# Designing a nanobody against a cupin from Betaproteobacteria

Target, the cupin: MTRDEFELEMRAAGFTAFTEVSREADGHLDTHSHPFEARALILAGEIRIESDGLSRRYGPGDIFHLAAGAPHSEDYGPAGVHYLAARR

Starting nanobody, numbered sequentially like the target: EVQLQESGGGLVQAGGSLRLSCAASGSIPSNAIVGWYRQAPGKQREVVAVITPGGLPLYVDSVKGRFTISRDNAKNTVYLQMNSLKPEDTAVYYCNVKVFDEEIKEEWGKGTLVTVSS

The predicted pose of the binder on its target:
């Protein structure tokens, strides 16, 4: 999915707060949660999300989803990760 | 469960117009995004136009000013008016209904072919 298509679909779905996020190579973030729902389009690099006993990897063009309050941890690839997050 | 059926595709000369219809069997959820997508041969399916749950139409830049999406709730039907058609608009056009819950719930139509000759 392209960035422009992602933004159009997210605005249509009521996700109106957009943030670009960059993370360092081989980084890790321990289990945490947010009070908001998020969907994010990977623009570059890779991220692994561990949530609800499942581990999934995301690369450029992939979208990940985190429900409001969902506990998760993050691991970034050898080139880090850059993504566009939409929140509601 | 919603089932979608597109109609109105066909062969048209460049500069011409077509109106696509998408009839839904059953009720479209009030929180659904309804839209038109297209897939040209050898290319990925792409969004063309959507209607938000609040009724706001949104378009990709390549069709702005030429295409109009509309919805008739009484007929449970979604339309795509396509004007000033170009050969690059040649694709299979798909209707889609999508709800962004914890899981994405979506239904696709089977598609209708639009061919625009030069």
């Amino acid at each position: 999915m392209t960035r422009d298509e992602f933004e159009l679909e997210m605005r249509a779905a009521g996700f109106t707060a957009f943030t670009e996020v960059s993370r360092e190579a081989d980084g890790h973030l321990d289990t945490h949660s947010h009070p908001f729902e998020a969907r994010a389009l990977i623009l570059a690099g890779e991220i692994r999300i561990e949530s609800d006993g499942l581990s999934r990897r995301y690369g450029p063009g992939d979208i990940f989803h985190l429900a409001a309050g969902a506990p998760h941890s993050e691991d970034y690839g050898p080139a880090g990760v850059h993504y566009l997050a939409a929140r509601r | 469960e919603v089932q979608l059926q597109e109609s109105g595709g066909g062969l048209v000369q460049a500069g011409g117009s077509l109106r696509l219809s998408c009839a839904a069997s059953g009720s479209i959820p009030s929180n659904a995004i309804v839209g038109w997508y297209r897939q040209a041969p050898g290319k990925q399916r792409e969004v063309v136009a959507v209607i938000t749950p609040g009724g706001l139409p949104l378009y990709v830049d390549s069709v702005k000013g030429r295409f109009t999406i509309s919805r008739d709730n009484a007929k449970n039907t979604v339309y795509l008016q396509m004007n000033s058609l170009k050969p690059e608009d040649t694709a299979v056009y798909y209707c889609n209904v999508k709800v962004f819950d914890e899981e994405i719930k979506e239904e696709w139509g089977k598609g209708t072919l639009v061919t625009v000759s030069s």

All structures here are modelled, so every effect on binding is a prediction rather than a measurement.

## Around CDR2

The first design makes the replacement Y59→Q in the nanobody's CDR2, where the tyrosine only grazes target L8. Predicted affinity is essentially unchanged. Glutamine grazes L8 too, suggesting that the ring contributes little, and binder E102 now lies against target H65. The starting sequence remains the running best.

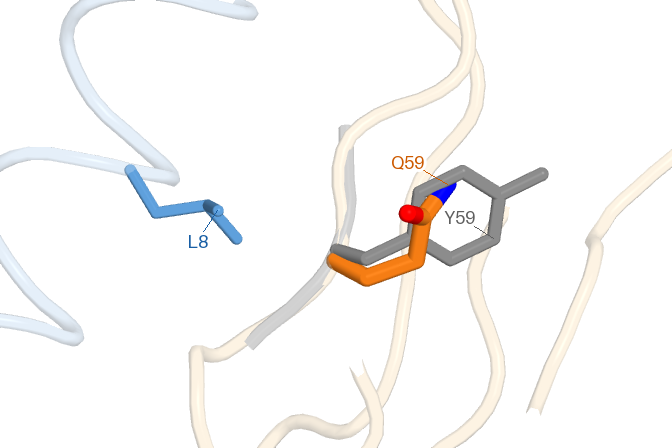
Y59→Q beside target L8, with the old side chain gray, the new one orange and target residues blue. Only one of the repeated predictions is pictured each time, with dashes for its possible hydrogen bonds; a bond that most other predictions lack is treated as absent in the text.

Next come P53→A in CDR2 and K105→R in CDR3. The proline brushes target A12, while the lysine has no lasting contact. The model finds this design about as likely to bind, and it is not kept. Neither new residue settles on the target, so both positions seem peripheral. Elsewhere, binder K98 gains packing against target E9, and binder I104 loses it against target R39.

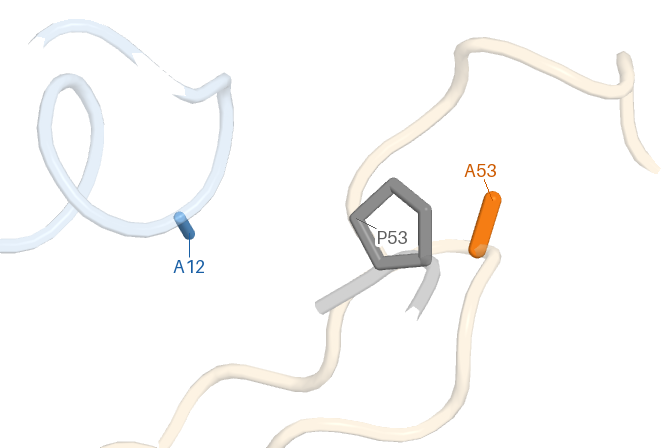
P53→A near target A12.

## Between the target's helix and strands

L58→I is paired with F100→Y. Binder L58 rests on L8 and A12 of the target's helix. Binder F100, in CDR3, lies against target M10, A13 and R39, and makes a backbone hydrogen bond to target R88. The pair is expected to leave affinity about where it is, and the running best stands. Isoleucine keeps leucine's contacts. Tyrosine keeps the ring's packing and adds packing and a hydrogen bond with target E9, but the R88 bond disappears, so gains and losses may cancel.

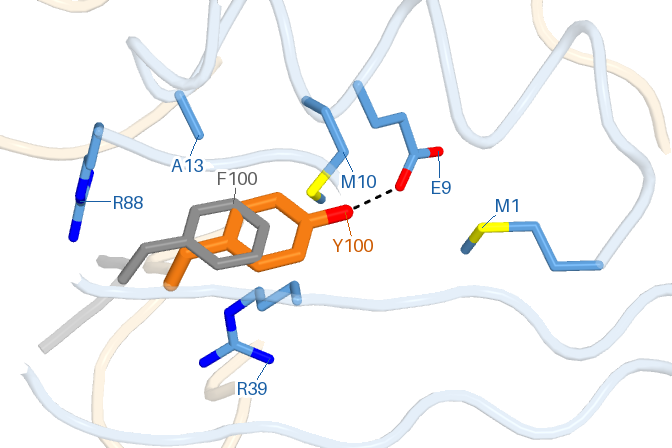
F100→Y among target M1, E9, M10, A13, R39 and R88.

F100→D and D101→M replace that ring and its neighbour, which forms a backbone hydrogen bond with target R39. This design is expected to be a weaker binder and is set aside. The model cannot place it reliably. A small, charged aspartate probably suits the ring's largely nonpolar site poorly, though the methionine may share the blame.

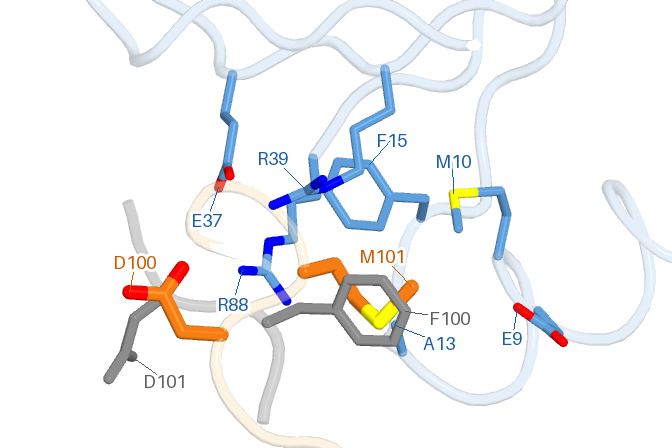
F100→D and D101→M, laid onto the earlier pose, with target E9, M10, A13, F15, E37, R39 and R88.

The next design combines I33→V in CDR1 with I104→D in CDR3. Binder I33 touches target A12 and A13, and binder I104 leans on target R39. Predicted affinity is higher, and this becomes the running best. Valine still meets A12, while aspartate forms a salt bridge with R39, although binder K98 loses its salt bridge to target E9. Giving the arginine an opposite charge is a plausible source of the gain, but neither replacement is tested alone.

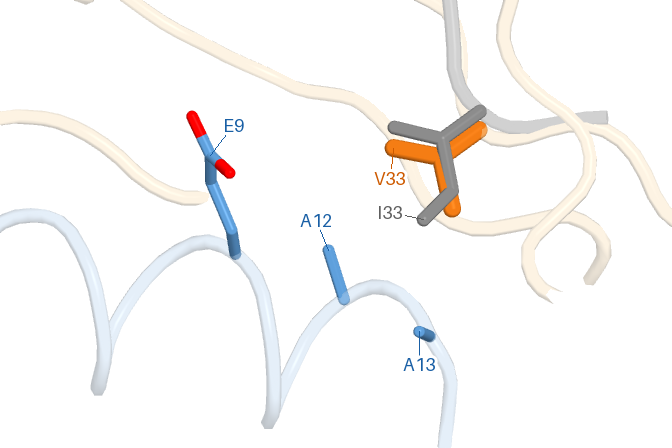
I33→V beside target E9, A12 and A13.

With V33 and D104 in place, T52→A removes a binder threonine that sits against target A12, and F100→N removes the ring beside target M10, A13 and R39. By the model, the result is far less likely to bind, so it is dropped. No dependable pose emerges. Both side chains shrink, and polar asparagine is probably a poor substitute for a broad hydrophobic surface.

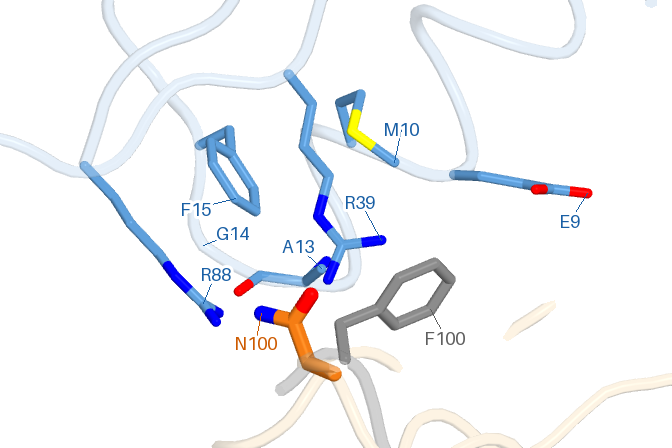
F100→N, laid onto the earlier pose, near target E9, M10, A13, G14, F15, R39 and R88.

F100→V and D101→N alter the same ring and the aspartate bonded through the backbone to target R39. Together they are expected to reduce affinity sharply, and neither is retained. The binding mode becomes uncertain. Valine is hydrophobic but may be too short, while asparagine keeps aspartate's shape without its charge.

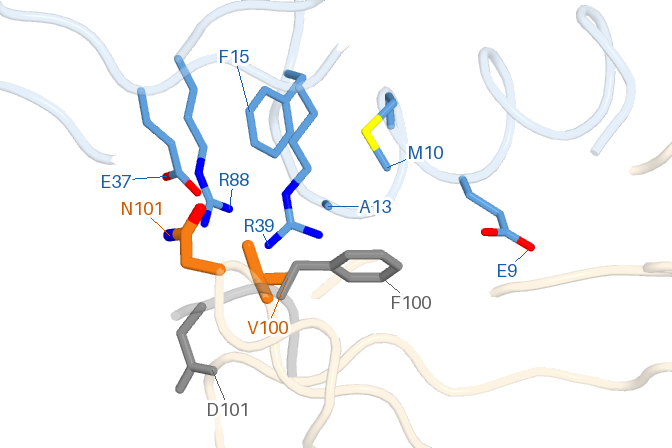
F100→V and D101→N, laid onto the earlier pose, with target E9, M10, A13, F15, E37, R39 and R88.

Y59→I changes the residue that skims target L8, while F100→L changes the one covering target M10, A13 and R39. A much weaker binder is expected, and the running best holds. The model offers no trustworthy arrangement. Since position 59 accepts glutamine, suspicion falls mainly on the leucine, which lacks a flat aromatic face.

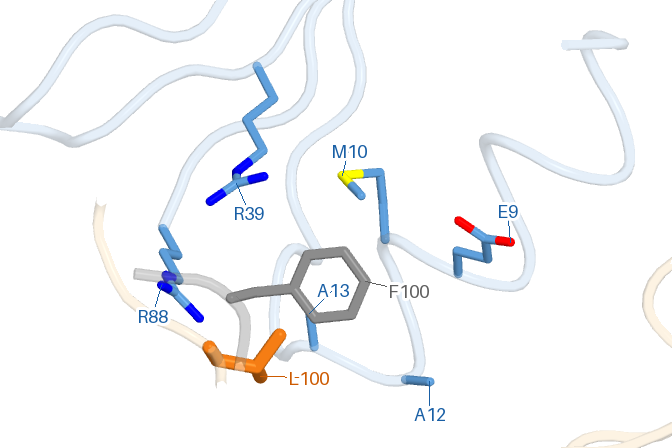
F100→L, laid onto the earlier pose, near target E9, M10, A12, A13, R39 and R88.

L58→Q and F100→A act on separate patches: in the running best, the leucine spans target L8, R11 and A12, and the ring lies over target M10, A13 and R39. Predicted affinity is far lower, and the design is discarded. Its position on the target is unresolved, plausibly because one hydrophobic contact turns polar while the other is cut to a methyl group.

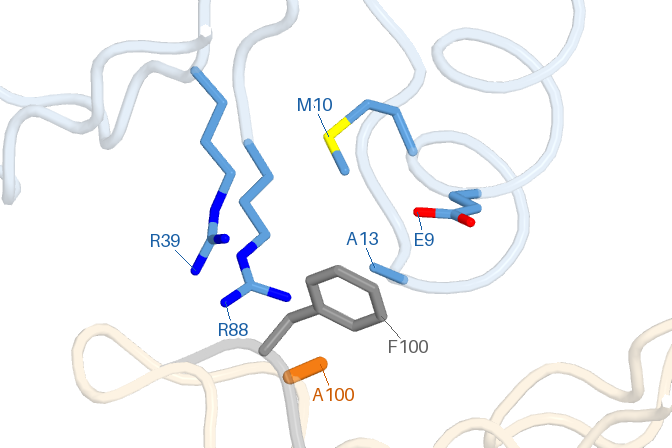
F100→A, laid onto the earlier pose, near target E9, M10, A13, R39 and R88.

## The acidic stretch of CDR3

E102→A trims a binder glutamate that now only brushes target H65 and A67. Expected affinity hardly moves, and the running best keeps E102. Alanine makes no persistent contact, which implies that this side chain is largely dispensable.

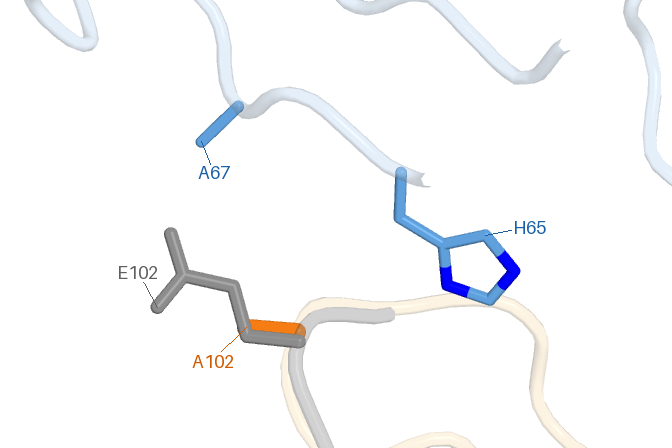
E102→A near target H65 and A67.

D101→L replaces the aspartate that shares a backbone hydrogen bond with target R39. This design is less likely to bind, by the model, and is not adopted. The bond survives, so the contacts do not explain the loss. Aspartate's negative charge may be useful near the arginine, an idea consistent with the methionine and asparagine designs.

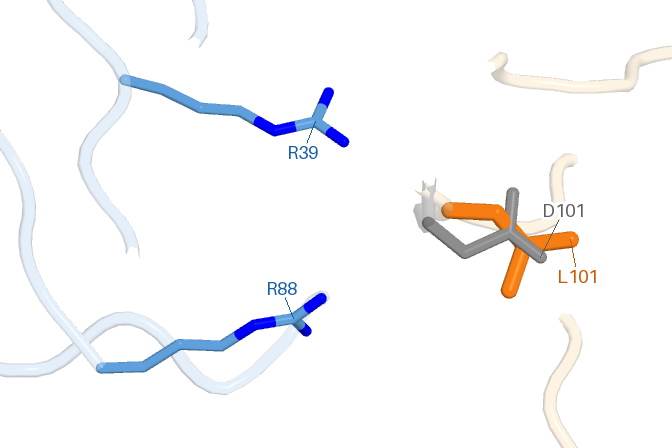
D101→L beside target R39 and R88.

F100→L now accompanies D104→Q. Both original residues engage target R39, the ring by packing and the aspartate by a salt bridge. The combination is expected to reduce affinity greatly and is rejected. No convincing complex forms in the model, perhaps because R39 loses its aromatic neighbour and its charge partner at once.

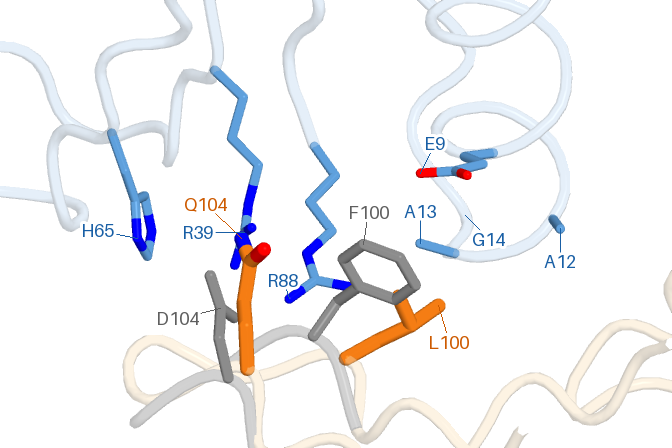
F100→L and D104→Q, laid onto the earlier pose, with target E9, A12, A13, G14, R39, H65 and R88.

T52→V changes the contact with target A12, and D104→N changes the salt-bridge partner of target R39. The model makes this design much less likely to bind, leaving the running best in place. Its pose is unreliable. Both replacements roughly preserve shape, which points to the lost hydroxyl, the lost charge or both.

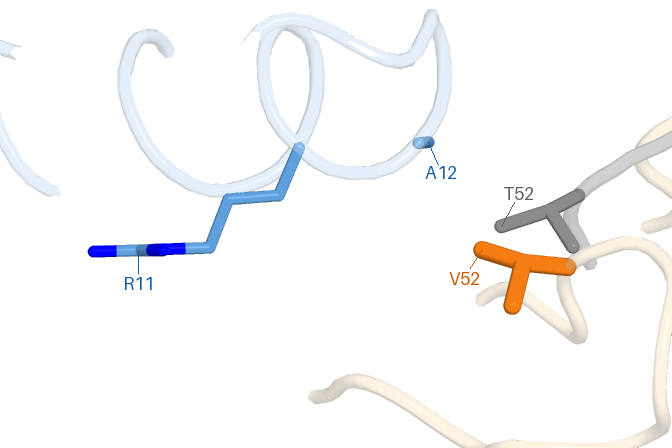
T52→V beside target R11 and A12.

## The face against the helix

V33→Y and L58→N replace a valine on target A12 and a leucine across target L8, R11 and A12. Predicted affinity is much lower, so neither goes forward. The model fails to settle on a pose. Tyrosine may crowd the helix, while asparagine offers little to its nonpolar surface.

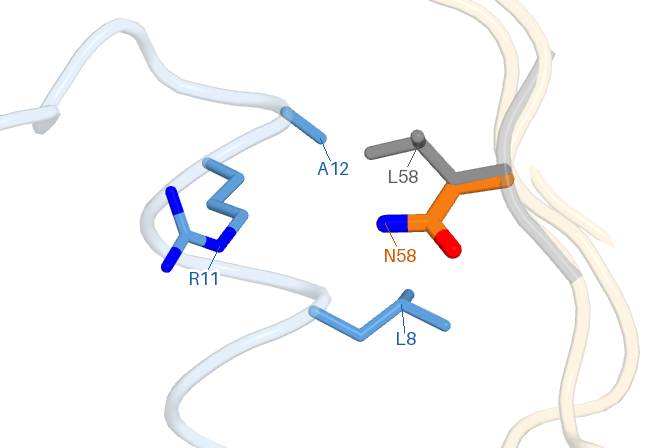
L58→N, laid onto the earlier pose, near target L8, R11 and A12.

V50→L lengthens a CDR2 side chain that touches only target L8. It is expected to enhance affinity, and the design becomes the running best. Leucine reaches target E9 and A12 as well as L8. As the sole replacement it earns the credit, probably by filling spare room along the helix.

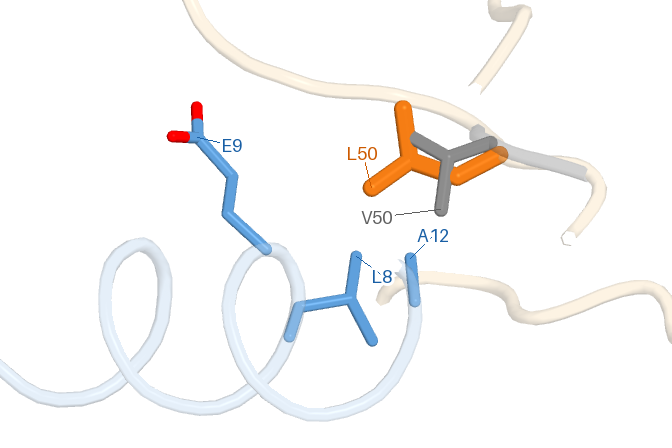
V50→L against target L8, E9 and A12.

On this L50 background, V33→M and L58→F enlarge two more helix contacts. The valine here touches target A12 and A13, and the leucine covers target L8, R11 and A12. This design is expected to be a far weaker binder and is abandoned. Methionine touches only A12, phenylalanine keeps leucine's partners, and binder K98 regains its salt bridge to target E9. These shifts hardly explain so large a loss, though the extra bulk may spoil a close fit.

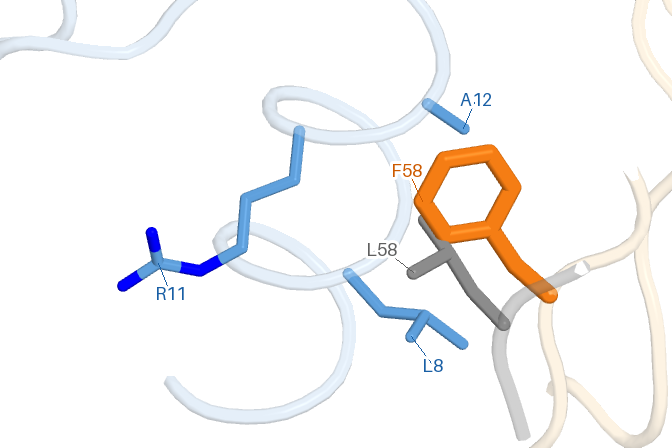
L58→F against target L8, R11 and A12.

## CDR3 beside the target's arginines

F100→S, on its own, replaces the ring that contacts target M10, A13 and R39. Predicted affinity is far lower, and F100 stays. Serine keeps the backbone hydrogen bond to target R88 but none of the packing, and binder D101 loses its bond to R39. The ring thus appears both to fill its site and to steady the neighbouring backbone.

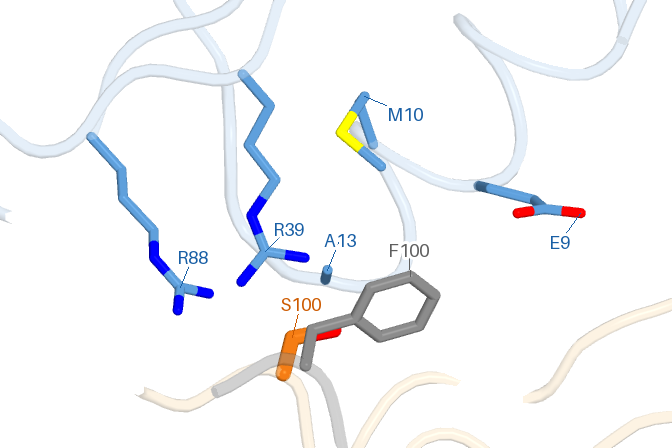
F100→S among target E9, M10, A13, R39 and R88.

D101→L is tried again, now alongside L50, at the residue with a backbone bond to target R39. Once more a weaker binder is expected, and the aspartate is retained. The bond again persists, suggesting a role for the side chain's charge or its influence on loop shape.

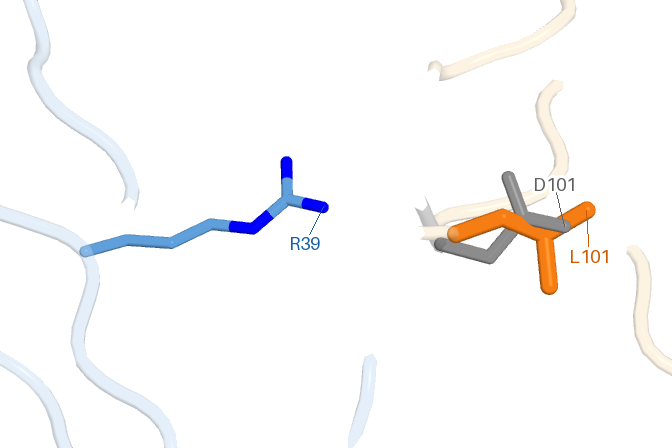
D101→L beside target R39.

T52→S is combined with F100→Y. The threonine meets target A12, while the ring contacts target M10, A13 and R39 and its backbone bonds to target R88. The pair is expected to enhance affinity, giving a new running best. Serine keeps both a hydroxyl and the A12 contact. Tyrosine preserves the ring's packing and adds a hydrogen bond to target E9, this time without losing the R88 bond. That may explain the gain, although the serine and the changed background could also contribute.

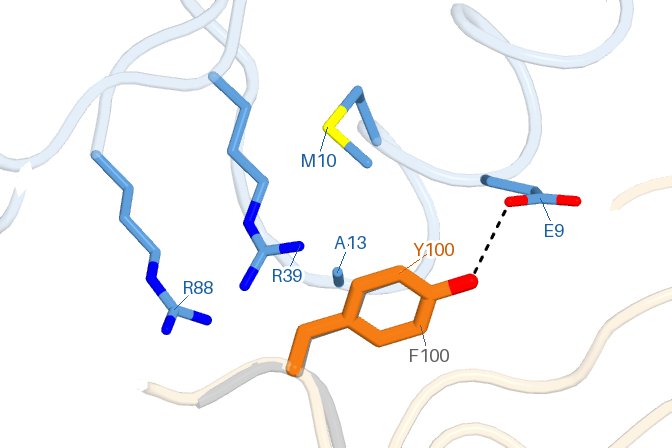
F100→Y among target E9, M10, A13, R39 and R88.

## What this target wants

The best design overall carries I33→V, V50→L, T52→S, F100→Y and I104→D. It has a confidently modelled interface and is far more likely to bind than the starting nanobody, by the model.

Final sequence: EVQLQESGGGLVQAGGSLRLSCAASGSIPSNAVVGWYRQAPGKQREVVALISPGGLPLYVDSVKGRFTISRDNAKNTVYLQMNSLKPEDTAVYYCNVKVYDEEDKEEWGKGTLVTVSS

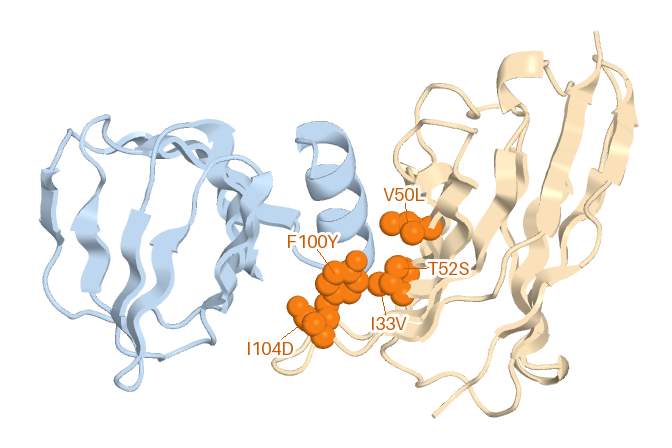
The final complex, with the target pale blue, the binder pale orange and side chains that differ from the start as orange spheres.

Along the target's helix, the predictions favor closely fitted, mostly aliphatic side chains. Binder V33, L50 and L58 cover the surface around target L8, A12 and A13, with a small hydroxyl-bearing residue at binder position 52. Framework V47 rests on target E5 and L8, and framework Y37 hydrogen-bonds to target E9, though neither is varied here.

In CDR3, they favor an aromatic ring at position 100 against target M10, A13 and R39, with tyrosine also able to bond to E9. They favor aspartate at binder positions 101 and 104 for the backbone bond and salt bridge to R39, while positions 53, 59, 102 and 105 tolerate the replacements tried in otherwise conservative designs.

The predictions argue most directly against losing the ring at 100 or putting leucine at 101. Evidence from paired replacements also discourages neutralizing D104, removing the hydroxyl at 52, enlarging 33 substantially, or making 58 polar or aromatic.